# Reshaping a Nanobody Paratope against a Helix-Turn-Helix Domain

A protein surface that mixes acidic and basic side chains with a few greasy ones poses an awkward chemical problem. A binder must pair charges without placing like beside like, and must still find enough nonpolar surface to rest on. The target here, the HTH domain-containing protein from *Cyanobium usitatum*, presents such a surface. Helix-turn-helix domains are best known for binding DNA. The binder is a nanobody, whose three variable loops (CDR1, CDR2 and CDR3) supply all the positions altered below. Structures and binding outcomes alike are computed, the latter by scoring modelled interfaces; nothing is measured.

Target sequence: MDFRKLCSALRLLETQGGDARIADAQIIALLMERGPQTYEQLCSHLALSNSAVSRTVQRLSAINRKGKPGFGLVAVERDPREGRRYLALLSQRGRVFLDGIEAS

Starting nanobody, the first parent sequence: QVQLVESGGGLVQPGGSLRLSCAASGFTLSSYSMAWFRQAPGKEREGVSWLSSSGSFTTYVDSVKDRFTISRHNANNTVYLQMNMLKPEDTAIYYCAAIRYGGYHERDSYYDYWGQGTQVTVSS

The two are predicted to dock like this:
């Protein structure tokens, strides 16, 4: 995990308002470094449970699992290699906000 | 203005080597993930090699693994693709691509910035 990316993820979450959690920053930083990841890869790389990854990805998405707004920093798409699995990746909105944070 | 310019392509015999360069201007590469794609005549553009923004993660398509090496020189704002043991199947236009914050993605539509391409031809 790149320390600078973790710091940028924490700064990003701080500007968004609402409750941020350690797992939020961990997932953002990993996606900044590695790009799209399956939930299984997130669990493996970060030593997080399946439930923790699923909840965190939904919190970071535009619409959480209760149909309410999330942070909108992560998107989910189908894995092109295995259409039954999904990939989490930084959303375009997330990348735009990170540009603003790192420019300051 | 953000720009990527590839160079180093050419004609080479099978078994030969080439080193492609991708010079970036208008941004610093240290925040970008870089990729090389290639497009052979009559085929879809396919990913070849990928390098994370930190430089700590690299990956390759299986057909070039152990023959190609991607690297970055931040001082020169340049990414390289060293291509060894070239085969006729490697003949293609090679493109450099970039995206801010991200790593590996097989789909070319993921990348925001592209060079014009450089031709590599492998034939006797």
């Amino acid at each position: 995990m790149d320390f600078r990316k973790l710091c940028s993820a924490l700064r990003l979450l701080e500007t968004q308002g609402g409750d941020a959690r350690i797992a939020d920053a961990q997932i953002i930083a990993l996606l900044m470094e590695r790009g799209p990841q399956t939930y299984e890869q997130l669990c493996s790389h970060l030593a997080l449970s399946n439930s923790a990854v699923s909840r965190t990805v939904q919190r970071l998405s535009a619409i959480n699992r209760k149909g309410k707004p999330g942070f909108g920093l992560v998107a989910v798409e189908r894995d092109p290699r295995e259409g039954r699995r999904y990939l989490a990746l930084l959303s375009q909105r997330g990348r735009v906000f990170l540009d603003g944070i790192e420019a300051s | 203005q953000v720009q990527l310019v590839e160079s180093g392509g050419g004609l080479v015999q099978p078994g030969g080597s080439l080193r492609l360069s991708c010079a970036a201007s208008g941004f610093t590469l240290s925040s970008y993930s870089m990729a090389w794609f290639r497009q052979a005549p009559g085929k879809e553009r396919e990913g070849v090699s990928w390098l994370s923004s930190s430089g700590s993660f690299t990956t390759y398509v299986d057909s070039v693994k152990d023959r190609f090496t991607i690297s970055r020189h931040n001082a020169n704002n340049t990414v390289y693709l060293q291509m060894n043991m070239l085969k006729p199947e490697d003949t293609a236009i090679y493109y450099c691509a970039a995206i801010r914050y991200g790593g590996y993605h097989e789909r070319d539509s993921y990348y925001d910035y592209w060079g014009q391409g450089t031709q590599v031809t492998v034939s006797s």

Residues are numbered sequentially along each chain. The model offers no dependable placement of the starting nanobody on the target, so its contacts cannot be listed. Each step applies its replacements to the current parent sequence, which changes only when a variant is predicted to bind better.

## 1. F57Y and Y110L

What happens to binding with F57Y and Y110L is that it is predicted to go down. Position 57 lies in CDR2, where tyrosine keeps the aromatic ring of phenylalanine and adds a hydroxyl. Position 110 lies in CDR3, where leucine gives up an aromatic ring for a smaller, wholly nonpolar side chain. Neither the old nor the new residues have a trustworthy set of target contacts, so the decline cannot be assigned to either replacement. The parent sequence is unchanged.

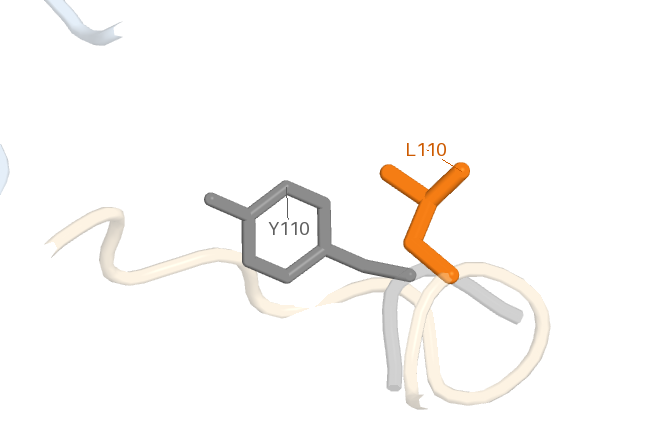
Close-up of Y110L, with the old side chain in gray and the new one in orange; target residues would be blue, but none is close enough to be drawn. Only one of the repeated predictions is pictured each time, with dashes for its possible hydrogen bonds; only those that persist from model to model count as bonds in the text.

## 2. S31R and G103P

Affinity of the binder for the target following S31R and G103P, with the parent sequence as reference, is predicted to decrease. In CDR1, S31R exchanges a small polar side chain for a long, positively charged one. In CDR3, G103P replaces the most flexible residue with a rigid one. No reliable contacts are available before or after, and the pair does not show which change does the harm. The parent sequence stays in place.

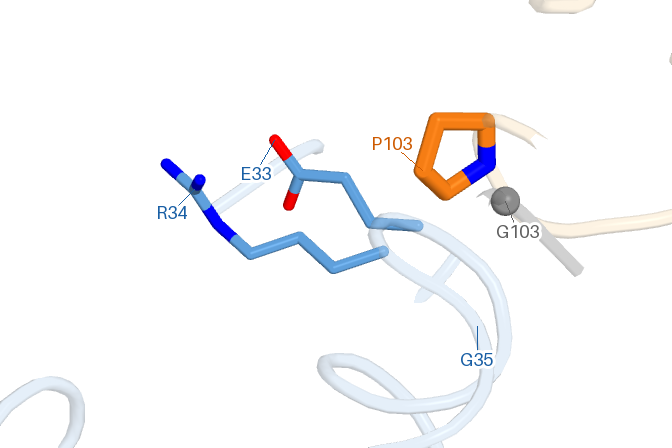
Close-up of G103P, with target residues Glu33, Arg34 and Gly35 drawn.

## 3. S31R and E106D

With the parent sequence as the baseline, S31R and E106D are predicted to keep affinity for the target at about the same level. Arginine again brings positive charge to CDR1, while E106D, in CDR3, retains the negative charge on a shorter side chain. The placement remains uncertain on both sides of the comparison. A level result may hide two opposing effects or none, and the contacts cannot distinguish these cases. The parent sequence is not replaced.

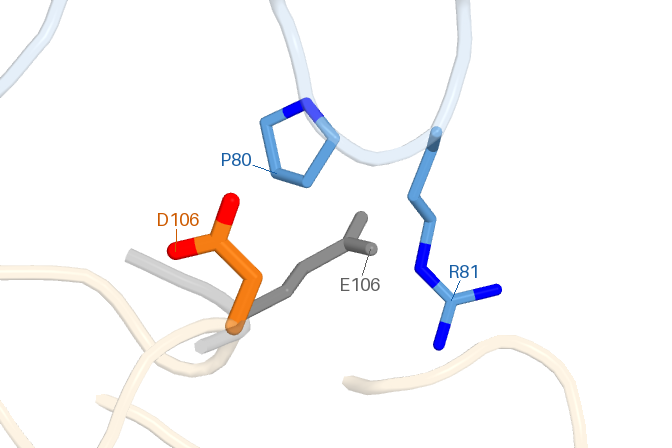
Close-up of E106D, with target residues Pro80 and Arg81 drawn.

## 4. F57Y, E106D and Y110L

F57Y, E106D and Y110L on the binder: predicted binding is down versus the parent sequence. This is the pair from step 1 with the shorter acid at position 106 added. That addition does not lift the pair above the parent sequence, although whether it helps or hurts slightly is unknown. With no dependable contacts for any of the three positions, the structure offers no explanation. The parent sequence carries on unaltered.

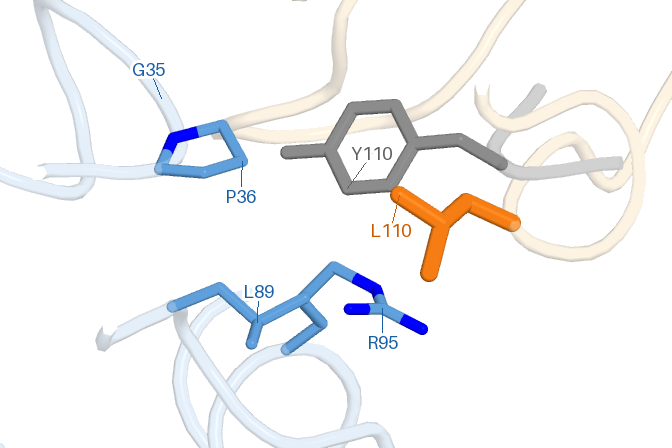
Close-up of Y110L, with target residues Gly35, Pro36, Leu89 and Arg95 drawn.

## 5. F57L, I99D and G102P

Entry for the F57L, I99D and G102P variant of this binder. Predicted verdict: impaired binder. F57L removes the aromatic ring in CDR2. In CDR3, I99D turns a greasy side chain into an acidic one, and G102P stiffens the backbone. All three are substantial changes of character, but they arrive together and without a reliable pose, so none can be singled out. The parent sequence is retained.

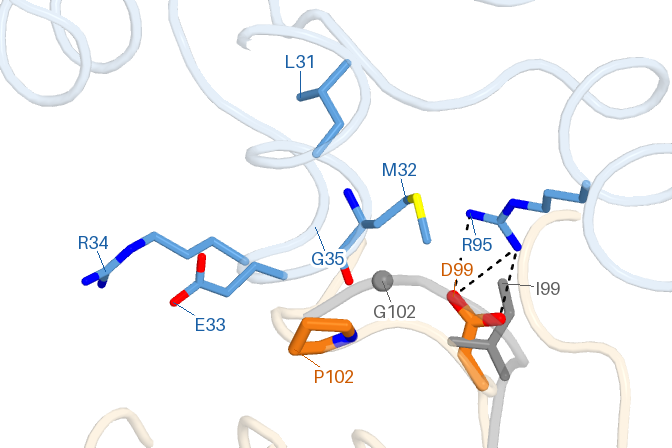
Close-up of I99D and G102P, with target residues including Met32, Glu33, Arg34 and Arg95 drawn.

## 6. S54Y, Y101S and H105F

What happens to binding with S54Y, Y101S and H105F is that it is predicted to go down. S54Y puts a large aromatic residue in CDR2 where a small one stood, while Y101S does the reverse in CDR3. H105F, also in CDR3, exchanges a polar ring for a nonpolar one. The variant thus relocates aromatic surface rather than simply removing it. Contacts are unresolved before and after, and the cause stays open. The parent sequence remains as it was.

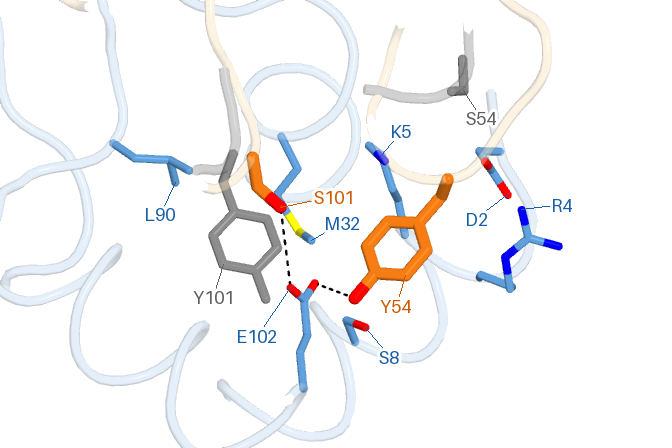
Close-up of S54Y and Y101S, with target residues including Arg4, Lys5, Met32, Leu90 and Glu102 drawn.

## 7. F57Y and G103P

Affinity of the binder for the target following F57Y and G103P, with the parent sequence as reference, is predicted to decrease. Both replacements have appeared before with other partners: tyrosine at CDR2 position 57 in steps 1 and 4, and proline at CDR3 position 103 in step 2. Every combination so far has lowered predicted binding, yet neither has been tried alone. The contacts again cannot be trusted enough to supply a reason. The parent sequence holds.

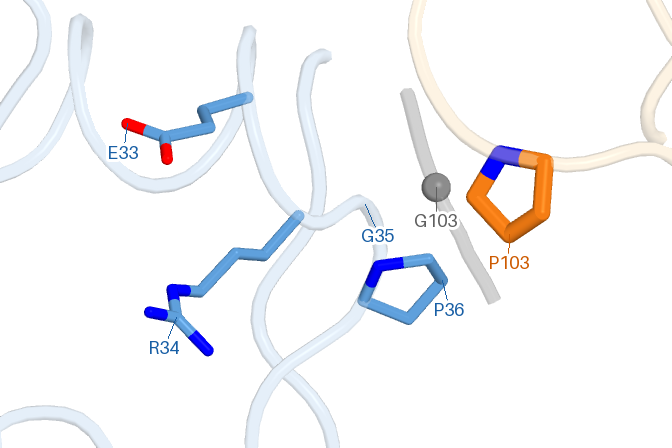
Close-up of G103P, with target residues Glu33, Arg34, Gly35 and Pro36 drawn.

## 8. F57Q, R100V and D112H

With the parent sequence as the baseline, F57Q, R100V and D112H are predicted to lower affinity for the target. F57Q substitutes a polar, uncharged chain for the aromatic ring in CDR2. In CDR3, R100V deletes a positive charge and D112H a negative one. The loops therefore lose both aromatic and charged character, but without a dependable placement no lost partner can be named. The parent sequence is kept.

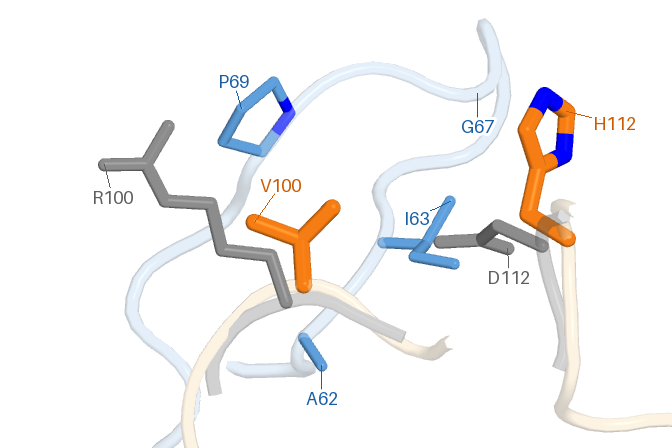
Close-up of R100V and D112H, with target residues Ala62, Ile63, Gly67 and Pro69 drawn.

## 9. S52R and D112E

S52R and D112E on the binder: predicted binding is down versus the parent sequence. S52R introduces a long, positively charged chain into CDR2 in place of a short hydroxyl-bearing one. D112E keeps its negative charge in CDR3 but lengthens the side chain. The interface is unresolved before and after, so the decline belongs to the pair. The parent sequence is still the starting nanobody.

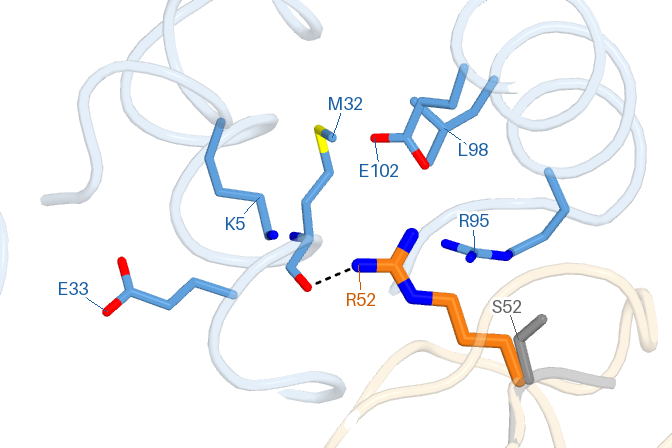
Close-up of S52R, with target residues including Lys5, Glu33, Arg95 and Glu102 drawn.

## 10. S31R, G103P and H105K

Entry for the S31R, G103P and H105K variant of this binder. Predicted verdict: improved binder. The model now gives a usable pose. Binder Arg31 forms a salt bridge with target Glu102 and also hydrogen-bonds to its backbone, though it sits close to the like-charged Arg4. Pro103 rests against Arg34, and Lys105 only grazes Arg81.

Step 2 tested the same S31R and G103P on the same parent sequence and was predicted to be worse. Adding H105K therefore makes the difference in this setting, but the slight contact of Lys105 with another positive residue does not explain why. This variant becomes the parent sequence.

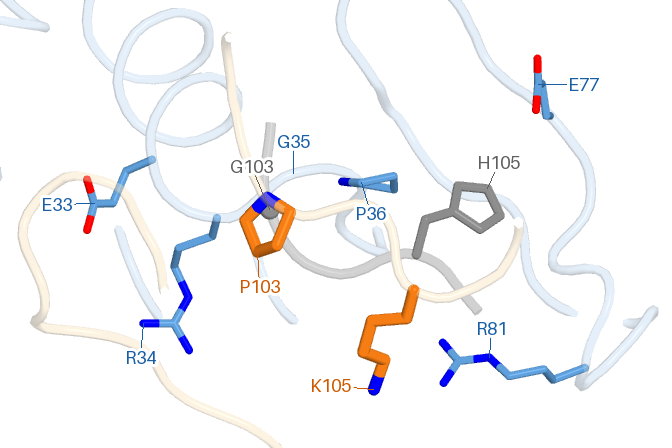
Close-up of G103P and H105K, with target residues including Arg34, Pro36, Glu77 and Arg81 drawn.

## 11. S30F, S53N and Y101V

What happens to binding with S30F, S53N and Y101V is that it is predicted to go down by a large margin. In the parent sequence, Ser30 in CDR1 just reaches Arg4, and Ser53 in CDR2 hydrogen-bonds to Lys5. Tyr101 in CDR3 does far more: it lies against Met32, Leu90, Arg95, Leu98, Asp99 and Glu102, and its side chain hydrogen-bonds to Asp99 and to the backbone of Leu98 and Asp99.

The variant has no dependable pose in which these contacts survive. Valine lacks both the aromatic ring and the hydroxyl of tyrosine, which probably contributes, though the other two changes may as well. The parent sequence from step 10 is retained.

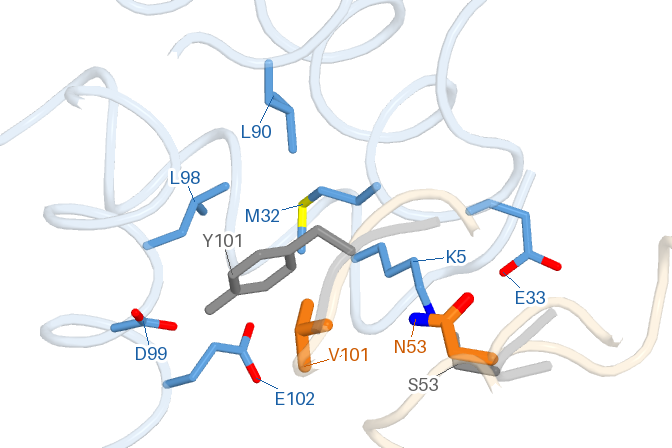
Close-up of S53N and Y101V, with target residues including Lys5, Met32, Leu90, Leu98 and Asp99 drawn.

## 12. S52K, P103K and Y104R

Affinity of the binder for the target following S52K, P103K and Y104R, with the parent sequence as reference, is predicted to decrease greatly. Ser52 in CDR2 hydrogen-bonds to Glu33 and lies against it. In CDR3, Pro103 touches Arg34, and Tyr104 covers Pro36 and Leu89. All three replacements are positively charged, and the variant has no reliable pose. One likely difficulty is P103K, which would bring a positive charge towards Arg34. Lysine at 52 might have been expected to suit Glu33, but any such benefit does not rescue the combination. The parent sequence does not change.

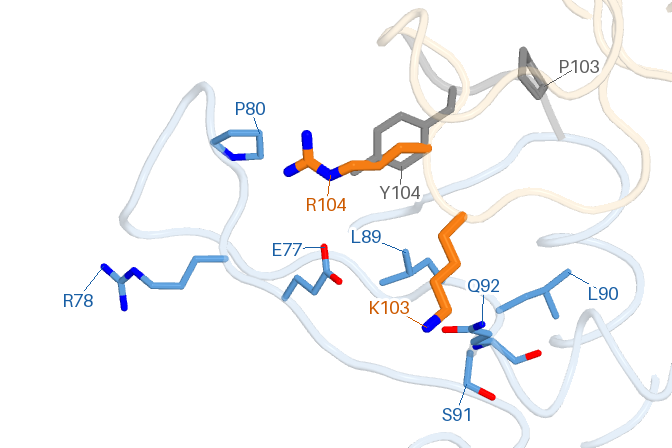
Close-up of P103K and Y104R, with target residues including Glu77, Arg78, Pro80 and Leu89 drawn.

## 13. S30Y, S52G and R100Y

With the parent sequence as the baseline, S30Y, S52G and R100Y are predicted to lower affinity for the target severely. Before the change, Ser30 only brushes Arg4, Ser52 hydrogen-bonds to Glu33, and Arg100 in CDR3 forms a salt bridge with Glu102. Afterwards no trustworthy placement remains. Tyrosine at 100 carries no positive charge to pair with Glu102, a plausible part of the loss. Glycine at 52 also removes a hydrogen-bonding side chain, so the effects cannot be separated. The parent sequence stands.

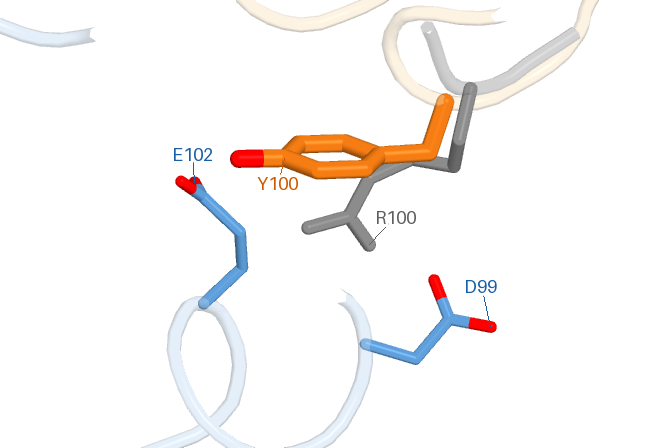
Close-up of R100Y, with target residues Asp99 and Glu102 drawn.

## 14. F57Y, E106D and Y110L

F57Y, E106D and Y110L on the binder: predicted binding is up versus the parent sequence. The same trio was predicted to be harmful in step 4, when the parent sequence still had Ser31, Gly103 and His105. Now residue 57 lies against Arg34 both as phenylalanine and as tyrosine, and residue 110 skims Arg95 both as tyrosine and as leucine.

The visible change is at position 106, where Glu106 lay against Pro80 and Asp106 forms a salt bridge with Arg81. That new charge pair may account for some of the gain, but the three replacements are not tested separately here. The variant becomes the new parent sequence.

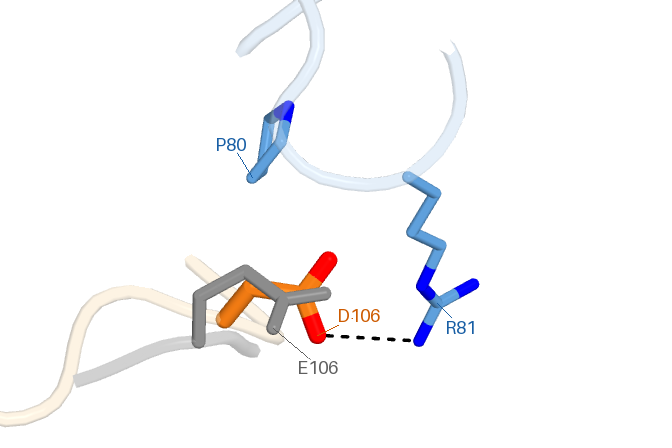
Close-up of E106D, with target residues Pro80 and Arg81 drawn.

## 15. R100L, Y101M and G102S

Entry for the R100L, Y101M and G102S variant of this binder. Predicted verdict: severely impaired binder. The three neighbours sit at the heart of CDR3. In the parent sequence, Arg100 now forms its salt bridge with Asp99, Tyr101 keeps the broad set of contacts described in step 11, and Gly102 makes a backbone-to-backbone hydrogen bond with Met32. None of these can be relied on in the variant, which lacks a convincing pose. Leucine has no charge to offer Asp99, a likely contributor, but the shares of the three are unknown. The parent sequence from step 14 is kept.

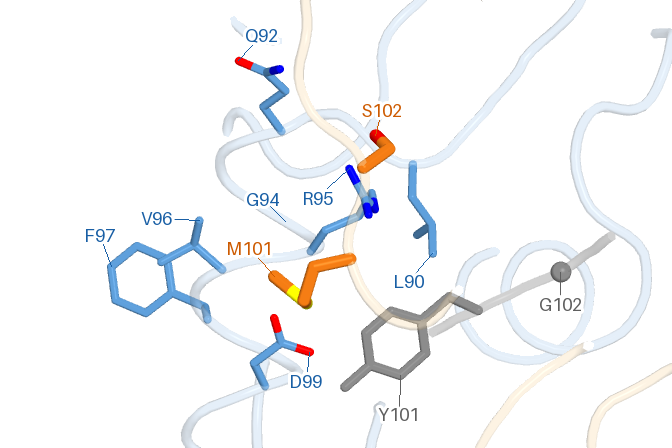
Close-up of Y101M and G102S, with target residues including Leu90, Arg95 and Asp99 drawn.

## 16. S53N, S54T and Y57D

What happens to binding with S53N, S54T and Y57D is that it is predicted to go down by a large margin. All three positions are in CDR2. Ser53 hydrogen-bonds to Lys5, Ser54 hydrogen-bonds to Glu33, and Tyr57 lies against Arg34. The variant yields no reliable pose.

Aspartate could in principle attract Arg34, so charge alone does not explain the result; loss of the aromatic surface at 57 is a more likely factor. Threonine keeps the hydroxyl of serine, and the contacts do not show whether its extra bulk matters. The parent sequence is unchanged.

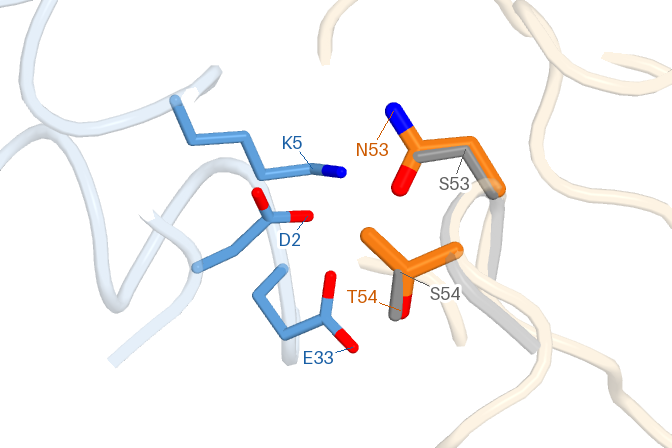
Close-up of S53N and S54T, with target residues Asp2, Lys5 and Glu33 drawn.

## 17. Y57R and G102M

Affinity of the binder for the target following Y57R and G102M, with the parent sequence as reference, is predicted to decrease greatly. Tyr57 in CDR2 rests on Arg34, and Gly102 in CDR3 shares a backbone-to-backbone hydrogen bond with Met32. With arginine and methionine in their places, the model finds no dependable arrangement. As with aspartate in step 16, arginine at 57 removes the aromatic surface, which may be part of the cause. The bulk of methionine where glycine has no side chain could matter too, and the pair leaves this unresolved. The parent sequence remains.

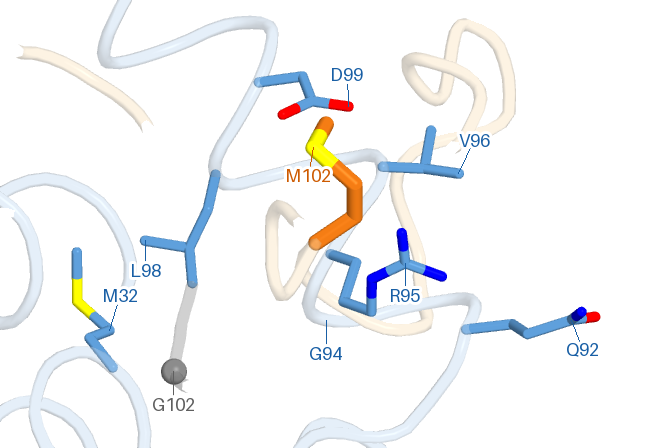
Close-up of G102M, with target residues including Met32, Arg95, Leu98 and Asp99 drawn.

## 18. I99S and S109D

With the parent sequence as the baseline, I99S and S109D are predicted to raise affinity for the target by a large margin. Both positions are in CDR3. Ile99 only skims Arg95, and Ser99 has no steady contact at all. Residue 109 lacks one both as serine and as aspartate.

The differences appear elsewhere: Asp106 now also lies against Pro80 and Leu110 settles more firmly on Arg95, while Tyr101 no longer lies against Asp99. These shifts are modest beside the predicted gain, and the direct contacts do not explain it or divide it between the two replacements. The variant becomes the parent sequence.

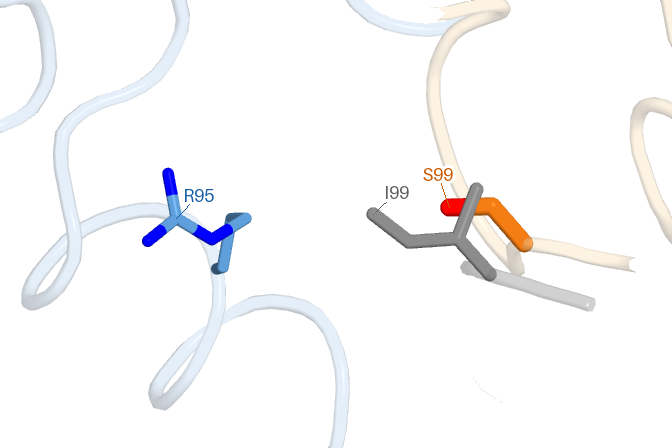
Close-up of I99S, with target residue Arg95 drawn.

## The best design and what the target wants

The variant from step 18 is the overall best, predicted to bind far better than the starting nanobody through an interface modelled with moderate confidence.

Final nanobody: QVQLVESGGGLVQPGGSLRLSCAASGFTLSRYSMAWFRQAPGKEREGVSWLSSSGSYTTYVDSVKDRFTISRHNANNTVYLQMNMLKPEDTAIYYCAASRYGPYKDRDDLYDYWGQGTQVTVSS

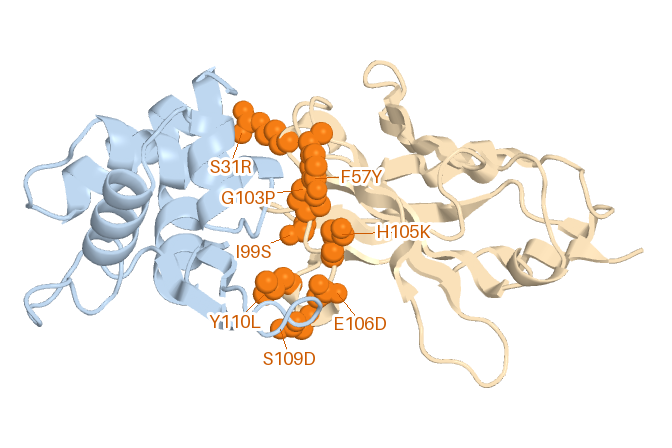
The whole final complex, with the target in pale blue, the binder in pale orange, and the side chains that differ from the start shown as orange spheres.

The predictions favor a CDR3 centred on Tyr101. Its ring lies against Met32, Leu90, Arg95 and Leu98, and its side chain hydrogen-bonds to Asp99 and to the backbone of Leu98 and Asp99. Serine, valine and methionine there all belong to losing variants, which suits a need for both ring and hydroxyl, though each had companions. Beside it, Gly102 bonds to Met32 through its backbone; proline, serine and methionine all coincide with losses, so glycine is the safer choice.

In CDR2, the predictions favor short hydroxyl-bearing side chains near Glu33 and Lys5. Ser52, Ser54 and Ser56 hydrogen-bond to Glu33, and Ser53 to Lys5. Arginine, lysine and glycine at 52, asparagine at 53, and tyrosine and threonine at 54 all appear in losing combinations. Position 57 is best kept aromatic against Arg34: leucine, glutamine, aspartate and arginine all accompany declines, while tyrosine's outcome depends on the rest of the sequence.

Around the rim, proline at 103 against Arg34 and tyrosine at 104 against Pro36 look preferable to added positive charge. An acid at 106 suits Arg81, and Arg107 pairs with Glu77, although position 107 is never varied. Positive charge at position 100 also seems worth keeping, since valine, tyrosine and leucine all occur in losing variants, but its salt-bridge partner shifts between poses and it has no listed contact in the final one.

Finally, context matters. Arg31, Pro103, Asp106 and Leu110 each appear in both successful and unsuccessful combinations, and the benefits linked to Lys105, Ser99 and Asp109 are not explained by their own contacts. The predictions favor retaining these residues as a set, and avoiding the assumption that any one of them would help alone.